# Substitutions in a minibinder against Helicobacter UPF0102 protein NCTC12410_01657

The target was the UPF0102 protein NCTC12410_01657 from Helicobacter.

Target sequence: MPTHTPRNQSRSKGVAGEEKACKWLESKGFKILARNYCTQFGEIDIIALRDNLLHFIEVKTFAADSLSPRYAITTKKLEKIYASIDVLLFTCRDLWLATESTIPKCKHDTYAIIRTLQALHIDPQNCQYCVDALLIWGDNIELLENISLE

Starting minibinder sequence: MEEVKRLAKQARELKALVLKKIEDIAAQGQDNDEIEDLDILRELLREYARVDRQLKGAIARAEAEGYAEEVKRVFQ

In silico complex, binder last:
Amino acid sequence: MPTHTPRNQSRSKGVAGEEKACKWLESKGFKILARNYCTQFGEIDIIALRDNLLHFIEVKTFAADSLSPRYAITTKKLEKIYASIDVLLFTCRDLWLATESTIPKCKHDTYAIIRTLQALHIDPQNCQYCVDALLIWGDNIELLENISLE
Amino acid sequence: MEEVKRLAKQARELKALVLKKIEDIAAQGQDNDEIEDLDILRELLREYARVDRQLKGAIARAEAEGYAEEVKRVFQ
């Protein structure tokens, strides 16, 4: 019953919520490239591809009785996400020709992304991307595409 | 071929600066998220991407002109 233990409560809640998000995204034509992608600047919840556009998706859950949930990202958080994206794309370009046997183990998540981009003929040097929020409350899911601070 | 060699040198130097900056930021800890450091890293990454794009174009031109083996030697 320890709802505050990080291993039990956080993993169970995060896994269930992210599984629901990924299933919904796939039903909308997204291909999931990575989940919980970590960098020195933070974690990106979901990286997905649709129509040759990379989506970097933050998953946010709200109380089931929310009427109109909204998500506002801070400037600092957004800059950390952009830095993480830039590092990911840099790493993809740097390791583009690496093989599974030559790639460092700490880069295997990135290697999986590279393999998928290669299979889909997506060039990370010229790839467009956006940052999205996926809002979940009760049985509702809403994708807010391209959340930015003007 | 001189263009490929020049751009390859620039790309190597910029890559080293990028990696050093990432290491420096990591050594400061994740909760010490100075926006200025992130701006510097992003600027280095933009410059590296620009030079890397120019390099790939120069390689393609050199290979089309018949210098494929010489290009391989630049990168060992």

All structures and outcomes here are computed predictions, and none was measured experimentally.

## 1. R42F

R42F, in helix 2 of the binder, was computed to be unfavorable relative to the starting design, which remained the incumbent. Arg42 had rested against target Tyr82 and formed a salt bridge with target Asp86. The mutant could not be placed reliably on the target. Phenylalanine can pack against a tyrosine but cannot pair with a carboxylate, so the lost charge was a likely cause.

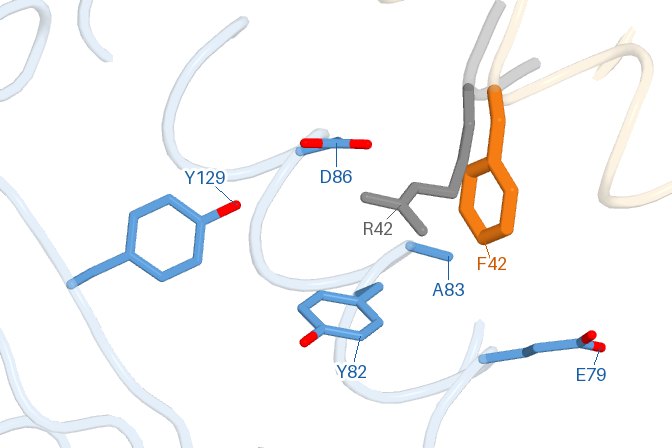
R42F is shown with the old side chain in gray, the new one in orange, and target Glu79, Tyr82, Ala83, Asp86 and Tyr129 in blue. Only one of the repeated predictions is pictured each time, with dashes for its possible hydrogen bonds; some don't hold up in repeat predictions, and the text doesn't count them.

## 2. L41D

The neighboring substitution L41D was also computed to be unfavorable and was dropped. Binder Leu41 had packed against Phe41, a loop residue of the target, whereas the mutant had no dependable binding mode. Aspartate probably suited the aromatic ring poorly, since it offers little nonpolar surface and is costly to remove from water.

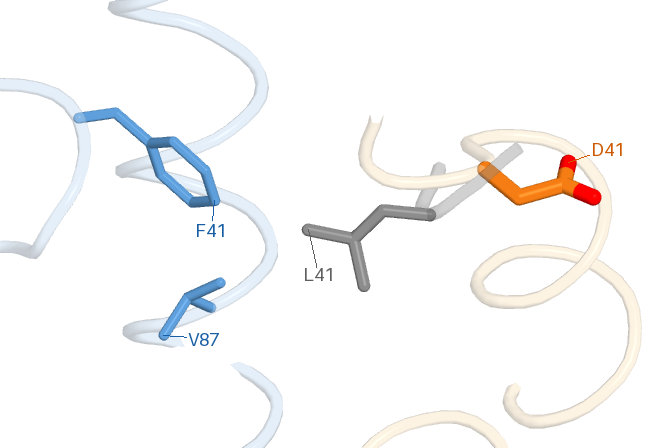
L41D is overlaid on the incumbent's pose beside target Phe41 and Val87.

## 3. D52I

Further along helix 2, D52I gave an unfavorable computed result and was not kept. Asp52 had made a hydrogen bond to target Gln125, which an isoleucine side chain cannot do. That loss may have mattered, although the mutant's position was too uncertain for new contacts to be assigned.

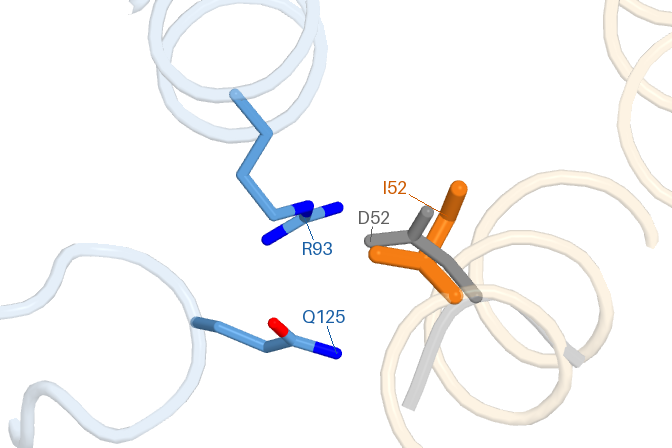
D52I is overlaid on the incumbent's pose near target Arg93 and Gln125.

## 4. D52F

D52F was likewise computed to be unfavorable, leaving the incumbent unchanged. Phenylalanine also removed the hydrogen-bonding partner of target Gln125, and again no reliable complex emerged. The similar outcomes of a branched and an aromatic side chain suggested that this site needed polarity more than nonpolar bulk.

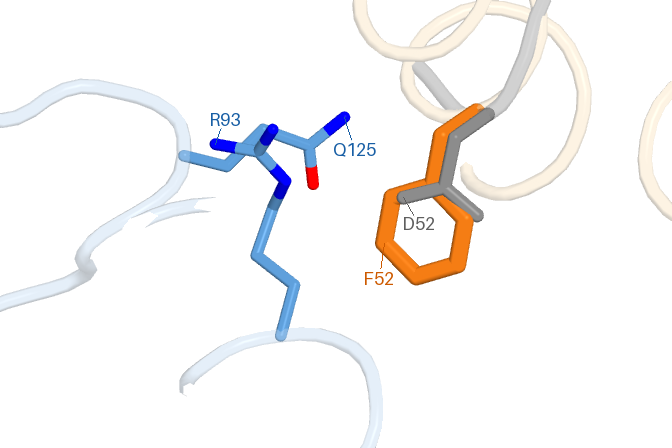
D52F is superimposed on the incumbent's pose with target Arg93 and Gln125.

## 5. R53S

R53S, in helix 2, was computed to be about neutral and was not adopted. Arg53 had only grazed target Gln125 and Asn126, and Ser53 made no persistent contact with the target. The arginine therefore appeared to contribute little, and simply removing it brought no evident benefit.

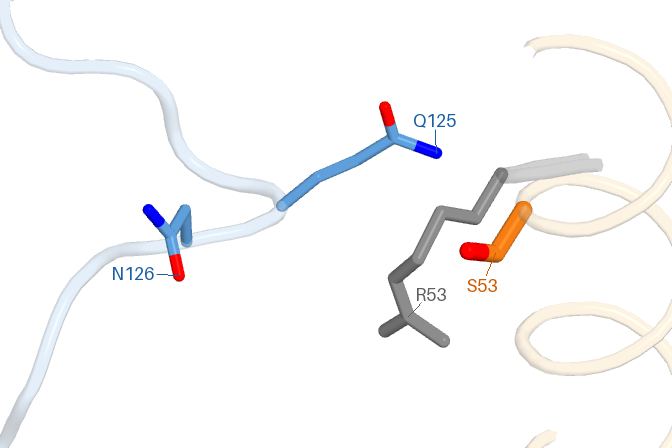
R53S is shown near target Gln125 and Asn126.

## 6. R53D

R53D was computed to be favorable, and this mutant became the incumbent. In place of the arginine's marginal contacts with target Gln125 and Asn126, Asp53 formed a salt bridge with target Arg93. Binder Asp52 also gained packing and a salt bridge with Arg93, although binder Lys56 now brought a like charge close to that residue. Because serine had been neutral, the gain probably came from adding a carboxylate, which gave Arg93 a pair of acidic partners.

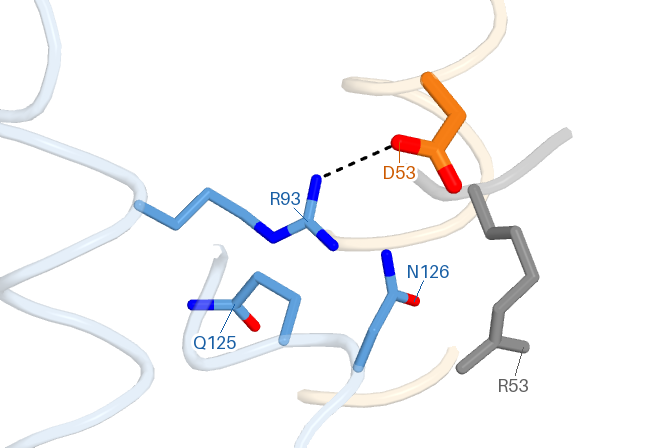
R53D is shown with target Arg93, Gln125 and Asn126.

## 7. L45R

In the middle of helix 2, L45R was computed to be strongly unfavorable and was rejected. Leu45 had lain against target Asp86 and Phe90. Arginine might in principle have paired with Asp86, but the mutant found no trustworthy placement. A long, charged side chain was presumably hard to accommodate in the nonpolar packing around Phe90.

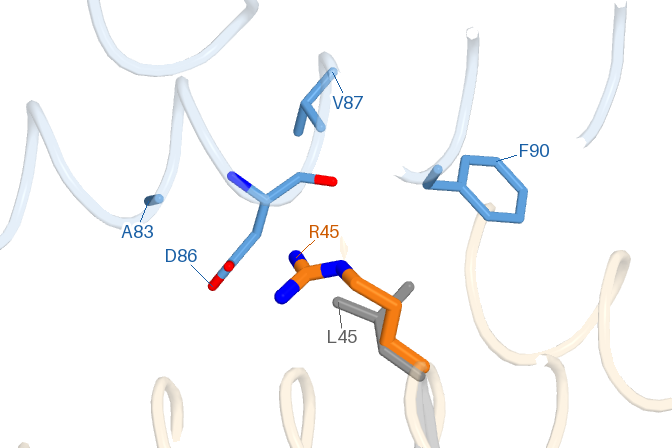
L45R is overlaid on the incumbent's pose among target Ala83, Asp86, Val87 and Phe90.

## 8. Y48R

The computed effect of Y48R, one helical turn further on, was also strongly unfavorable, so tyrosine stayed. Tyr48 had packed against target Phe90 and Arg93, while the mutant's binding geometry was uncertain. The substitution removed an aromatic ring and introduced a positive charge near Arg93, and either change could have contributed.

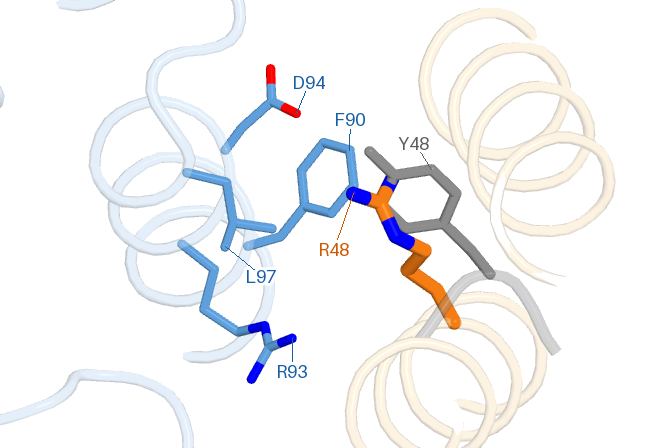
Y48R is shown with target Phe90, Arg93, Asp94 and Leu97.

## 9. D33I

D33I, in the loop between binder helices 1 and 2, was computed to be favorable and was carried forward with R53D. Asp33 had made no lasting contact with the target. Ile33 packed against target Phe41 and Lys80 and formed a backbone hydrogen bond to target Lys76. Binder Gln30 also gained packing against Phe41 and a backbone hydrogen bond to Lys80. The nonpolar side chain seemed to anchor the loop, bringing its backbone within bonding distance of the target.

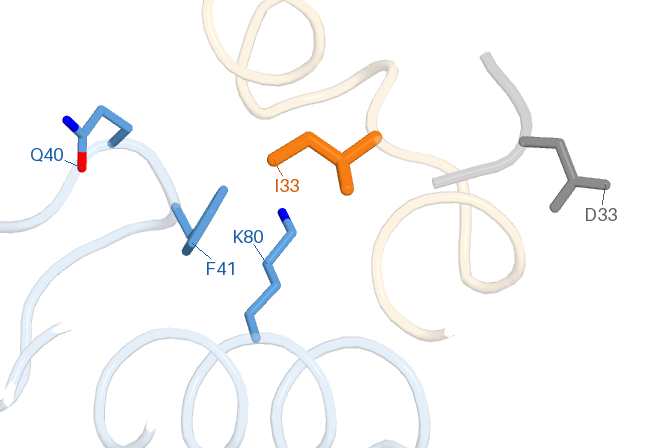
D33I is shown with target Gln40, Phe41 and Lys80, the previous binder being overlaid on the mutant's pose.

## 10. L38D

Early in helix 2, L38D was computed to be highly unfavorable and was discarded. Leu38 had contacted target Phe41, Glu79 and Lys80, and the mutant could not be docked with confidence. The shorter, charged aspartate probably gave up that packing and may also have been repelled by Glu79.

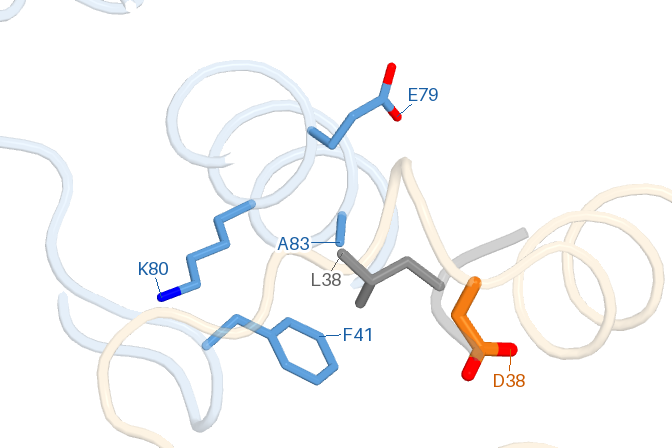
L38D is overlaid on the incumbent's pose with target Phe41, Glu79, Lys80 and Ala83.

## 11. R42S

R42S produced a strongly unfavorable computed outcome, and the incumbent stood. Arg42 had supplied packing against target Tyr82 and a salt bridge to target Asp86, and without it the complex was poorly defined. Serine has neither the reach nor the charge for those contacts. Together with R42F, this suggested that the site called for a long, positive side chain.

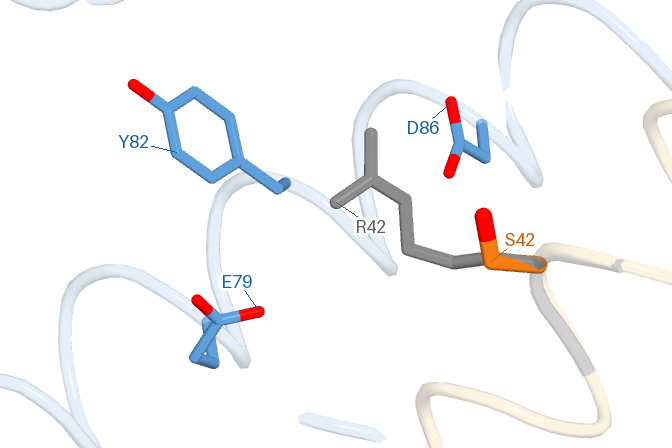
R42S is superimposed on the incumbent's pose beside target Glu79, Tyr82 and Asp86.

## 12. L38E

L38E was computed to be strongly unfavorable and was set aside. Where leucine had fitted against target Phe41, Glu79 and Lys80, glutamate yielded no reliable arrangement. Its extra methylene did not rescue the outcome seen with aspartate, which pointed to the carboxylate, more than side-chain length, as the likely problem.

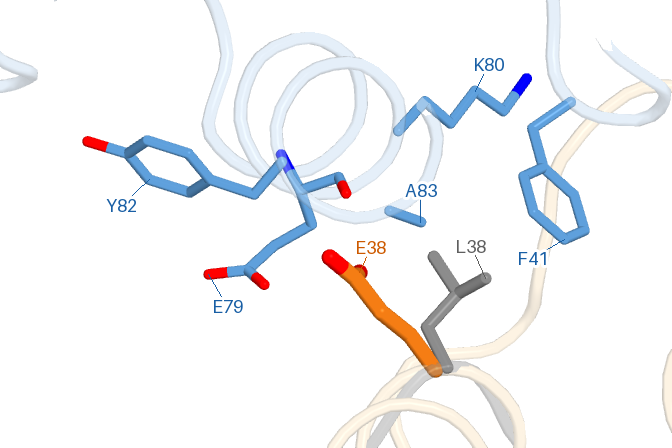
L38E is overlaid on the incumbent's pose among target Phe41, Glu79, Lys80, Tyr82 and Ala83.

## 13. A26L

Near the end of helix 1, A26L was computed to be unfavorable, and alanine was retained. Both side chains touched target Gln40, but the adjoining binder loop changed its contacts. Gln30 gained a hydrogen bond to the backbone of target Gln40 while losing its own backbone bond to target Lys80, and both Gln30 and Ile33 came away from target Phe41. The larger residue may have pushed the loop out of position.

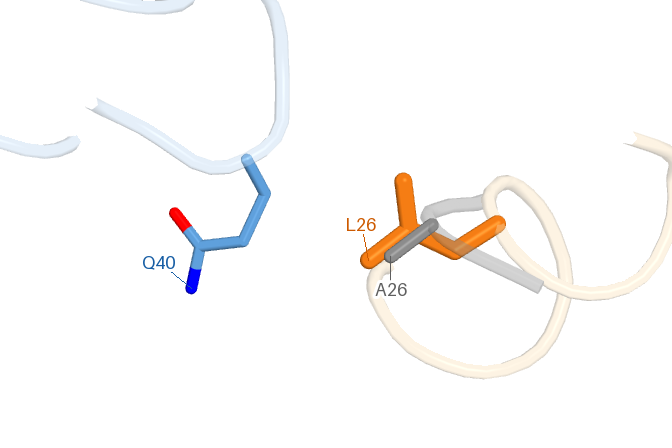
A26L is shown beside target Gln40.

## 14. A11L

A11L, earlier in helix 1, was computed to be highly unfavorable and was not taken forward. Neither alanine nor leucine touched the target consistently, yet the binder shifted. Binder Lys15 lost its packing against target Phe90, and binder Leu38 lost contact with target Phe41 and Lys80. Direct contacts at position 11 did not explain this, though the added bulk may have disturbed the binder's own helix packing.

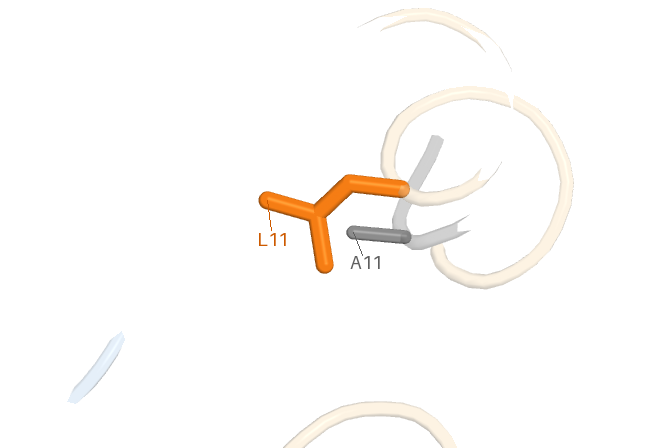
A11L is shown with no target residue close enough to be drawn.

## 15. L45I

The computed effect of L45I was favorable, and it joined D33I and R53D in the incumbent. Ile45 preserved the leucine's contacts with target Asp86 and Phe90 and added one with target Val87. Binder Leu38 also gained packing against target Ala83. The two side chains are isomers, so the benefit probably lay in shape, with the β-branched residue fitting the target helix more closely while keeping the nonpolar character that L45R had removed.

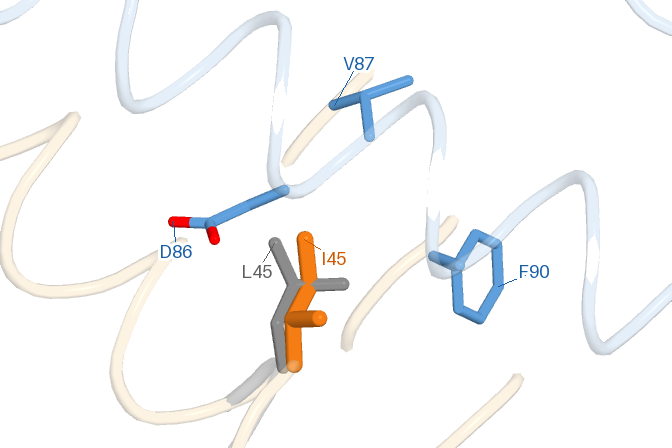
L45I is shown with target Asp86, Val87 and Phe90.

## 16. Q30I

In the binder loop, Q30I was computed to be essentially neutral, so glutamine remained. Like Gln30, Ile30 lay against target Phe41 and made a backbone hydrogen bond to target Lys80. Neither contact appeared to require the side-chain amide, which would account for the tolerance.

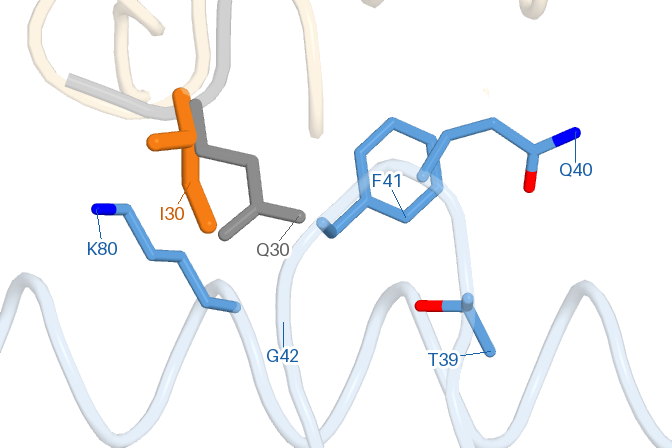
Q30I is shown with target Thr39, Gln40, Phe41, Gly42 and Lys80.

## 17. I33L

I33L was computed to be unfavorable and did not replace the incumbent. Leu33 still packed against target Phe41 and Lys80, but its backbone hydrogen bond to target Lys76 was absent, as was that from binder Gln30 to Lys80. Nonpolar character alone thus seemed insufficient, and leucine's shape may have held the loop backbone in a less suitable position.

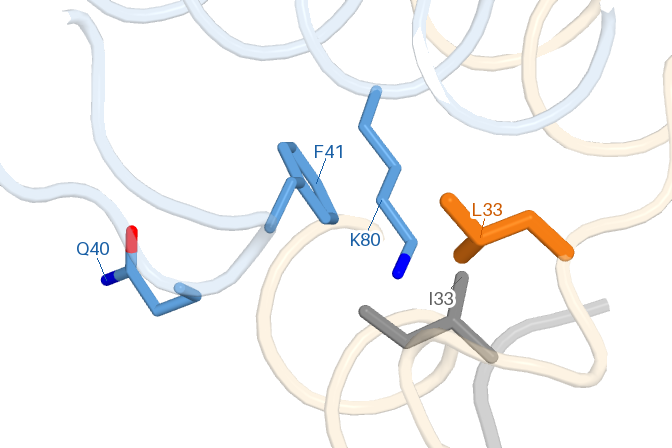
I33L is shown beside target Gln40, Phe41 and Lys80.

## 18. I33M

I33M left the computed outcome about unchanged, and isoleucine was kept. Met33 retained both the packing against target Phe41 and Lys80 and the backbone hydrogen bond to target Lys76. Methionine is unbranched, so β-branching was apparently not required. Its flexibility may have allowed the backbone geometry that leucine had disrupted.

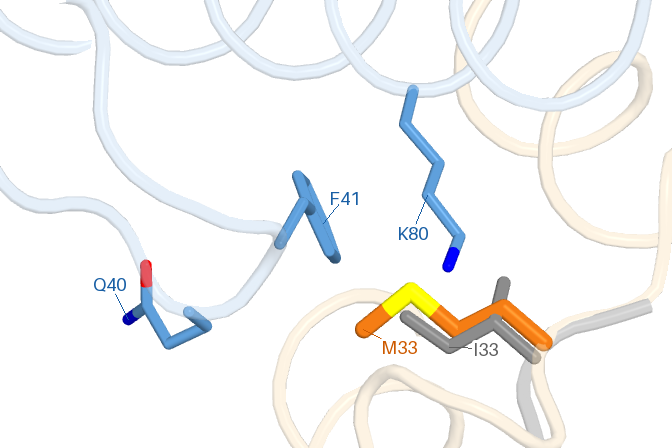
I33M is shown with target Gln40, Phe41 and Lys80.

## Final design

The best design overall was D33I+L45I+R53D, which was computed to be far more favorable than the starting design and had a confidently predicted interface.

Final sequence: MEEVKRLAKQARELKALVLKKIEDIAAQGQDNIEIEDLDILRELIREYARVDDQLKGAIARAEAEGYAEEVKRVFQ

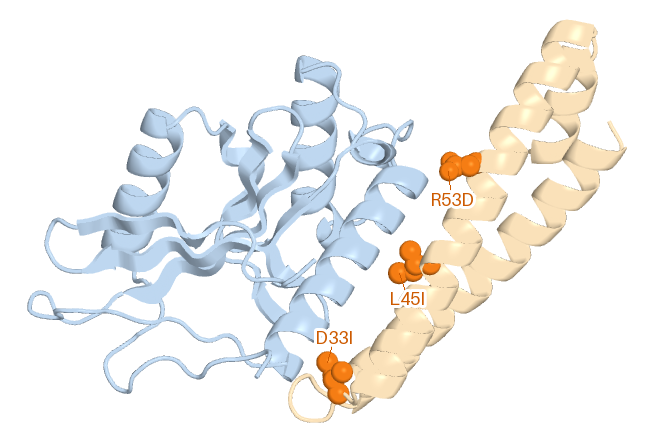
The whole final complex is shown with the target in pale blue, the binder in pale orange and the side chains of D33I+L45I+R53D as orange spheres.

## What the predictions favored for this target

The predictions favored nonpolar coverage of two target phenylalanines. Target Phe41 was contacted by binder Ile25, Gln30, Ile33, Leu38 and Leu41, and target Phe90 by binder Lys15, Val18, Leu19, Ile45 and Tyr48. Leucine was preferred to acidic residues at binder positions 38 and 41, tyrosine to arginine at 48, and isoleucine to both leucine and arginine at 45. Position 33 was best served by isoleucine or methionine, which packed while preserving the loop's backbone hydrogen bonds, and position 30 accepted either glutamine or isoleucine. Positions 15, 18, 19 and 25 were not varied, so their roles rested on modelled contacts alone.

Around these patches, the predictions favored complementary charges. In the final model, binder Arg42 paired with target Glu79 and Asp86, binder Asp52 and Asp53 with target Arg93, and binder Lys15 with target Asp94.

The changes to avoid, by the same predictions, were acidic residues at binder positions 38 and 41, arginine at 45 and 48, and uncharged replacements for Arg42 or Asp52. Enlarging binder Ala11 or Ala26 to leucine was also disfavored, since each substitution cost contacts elsewhere in the modelled interface.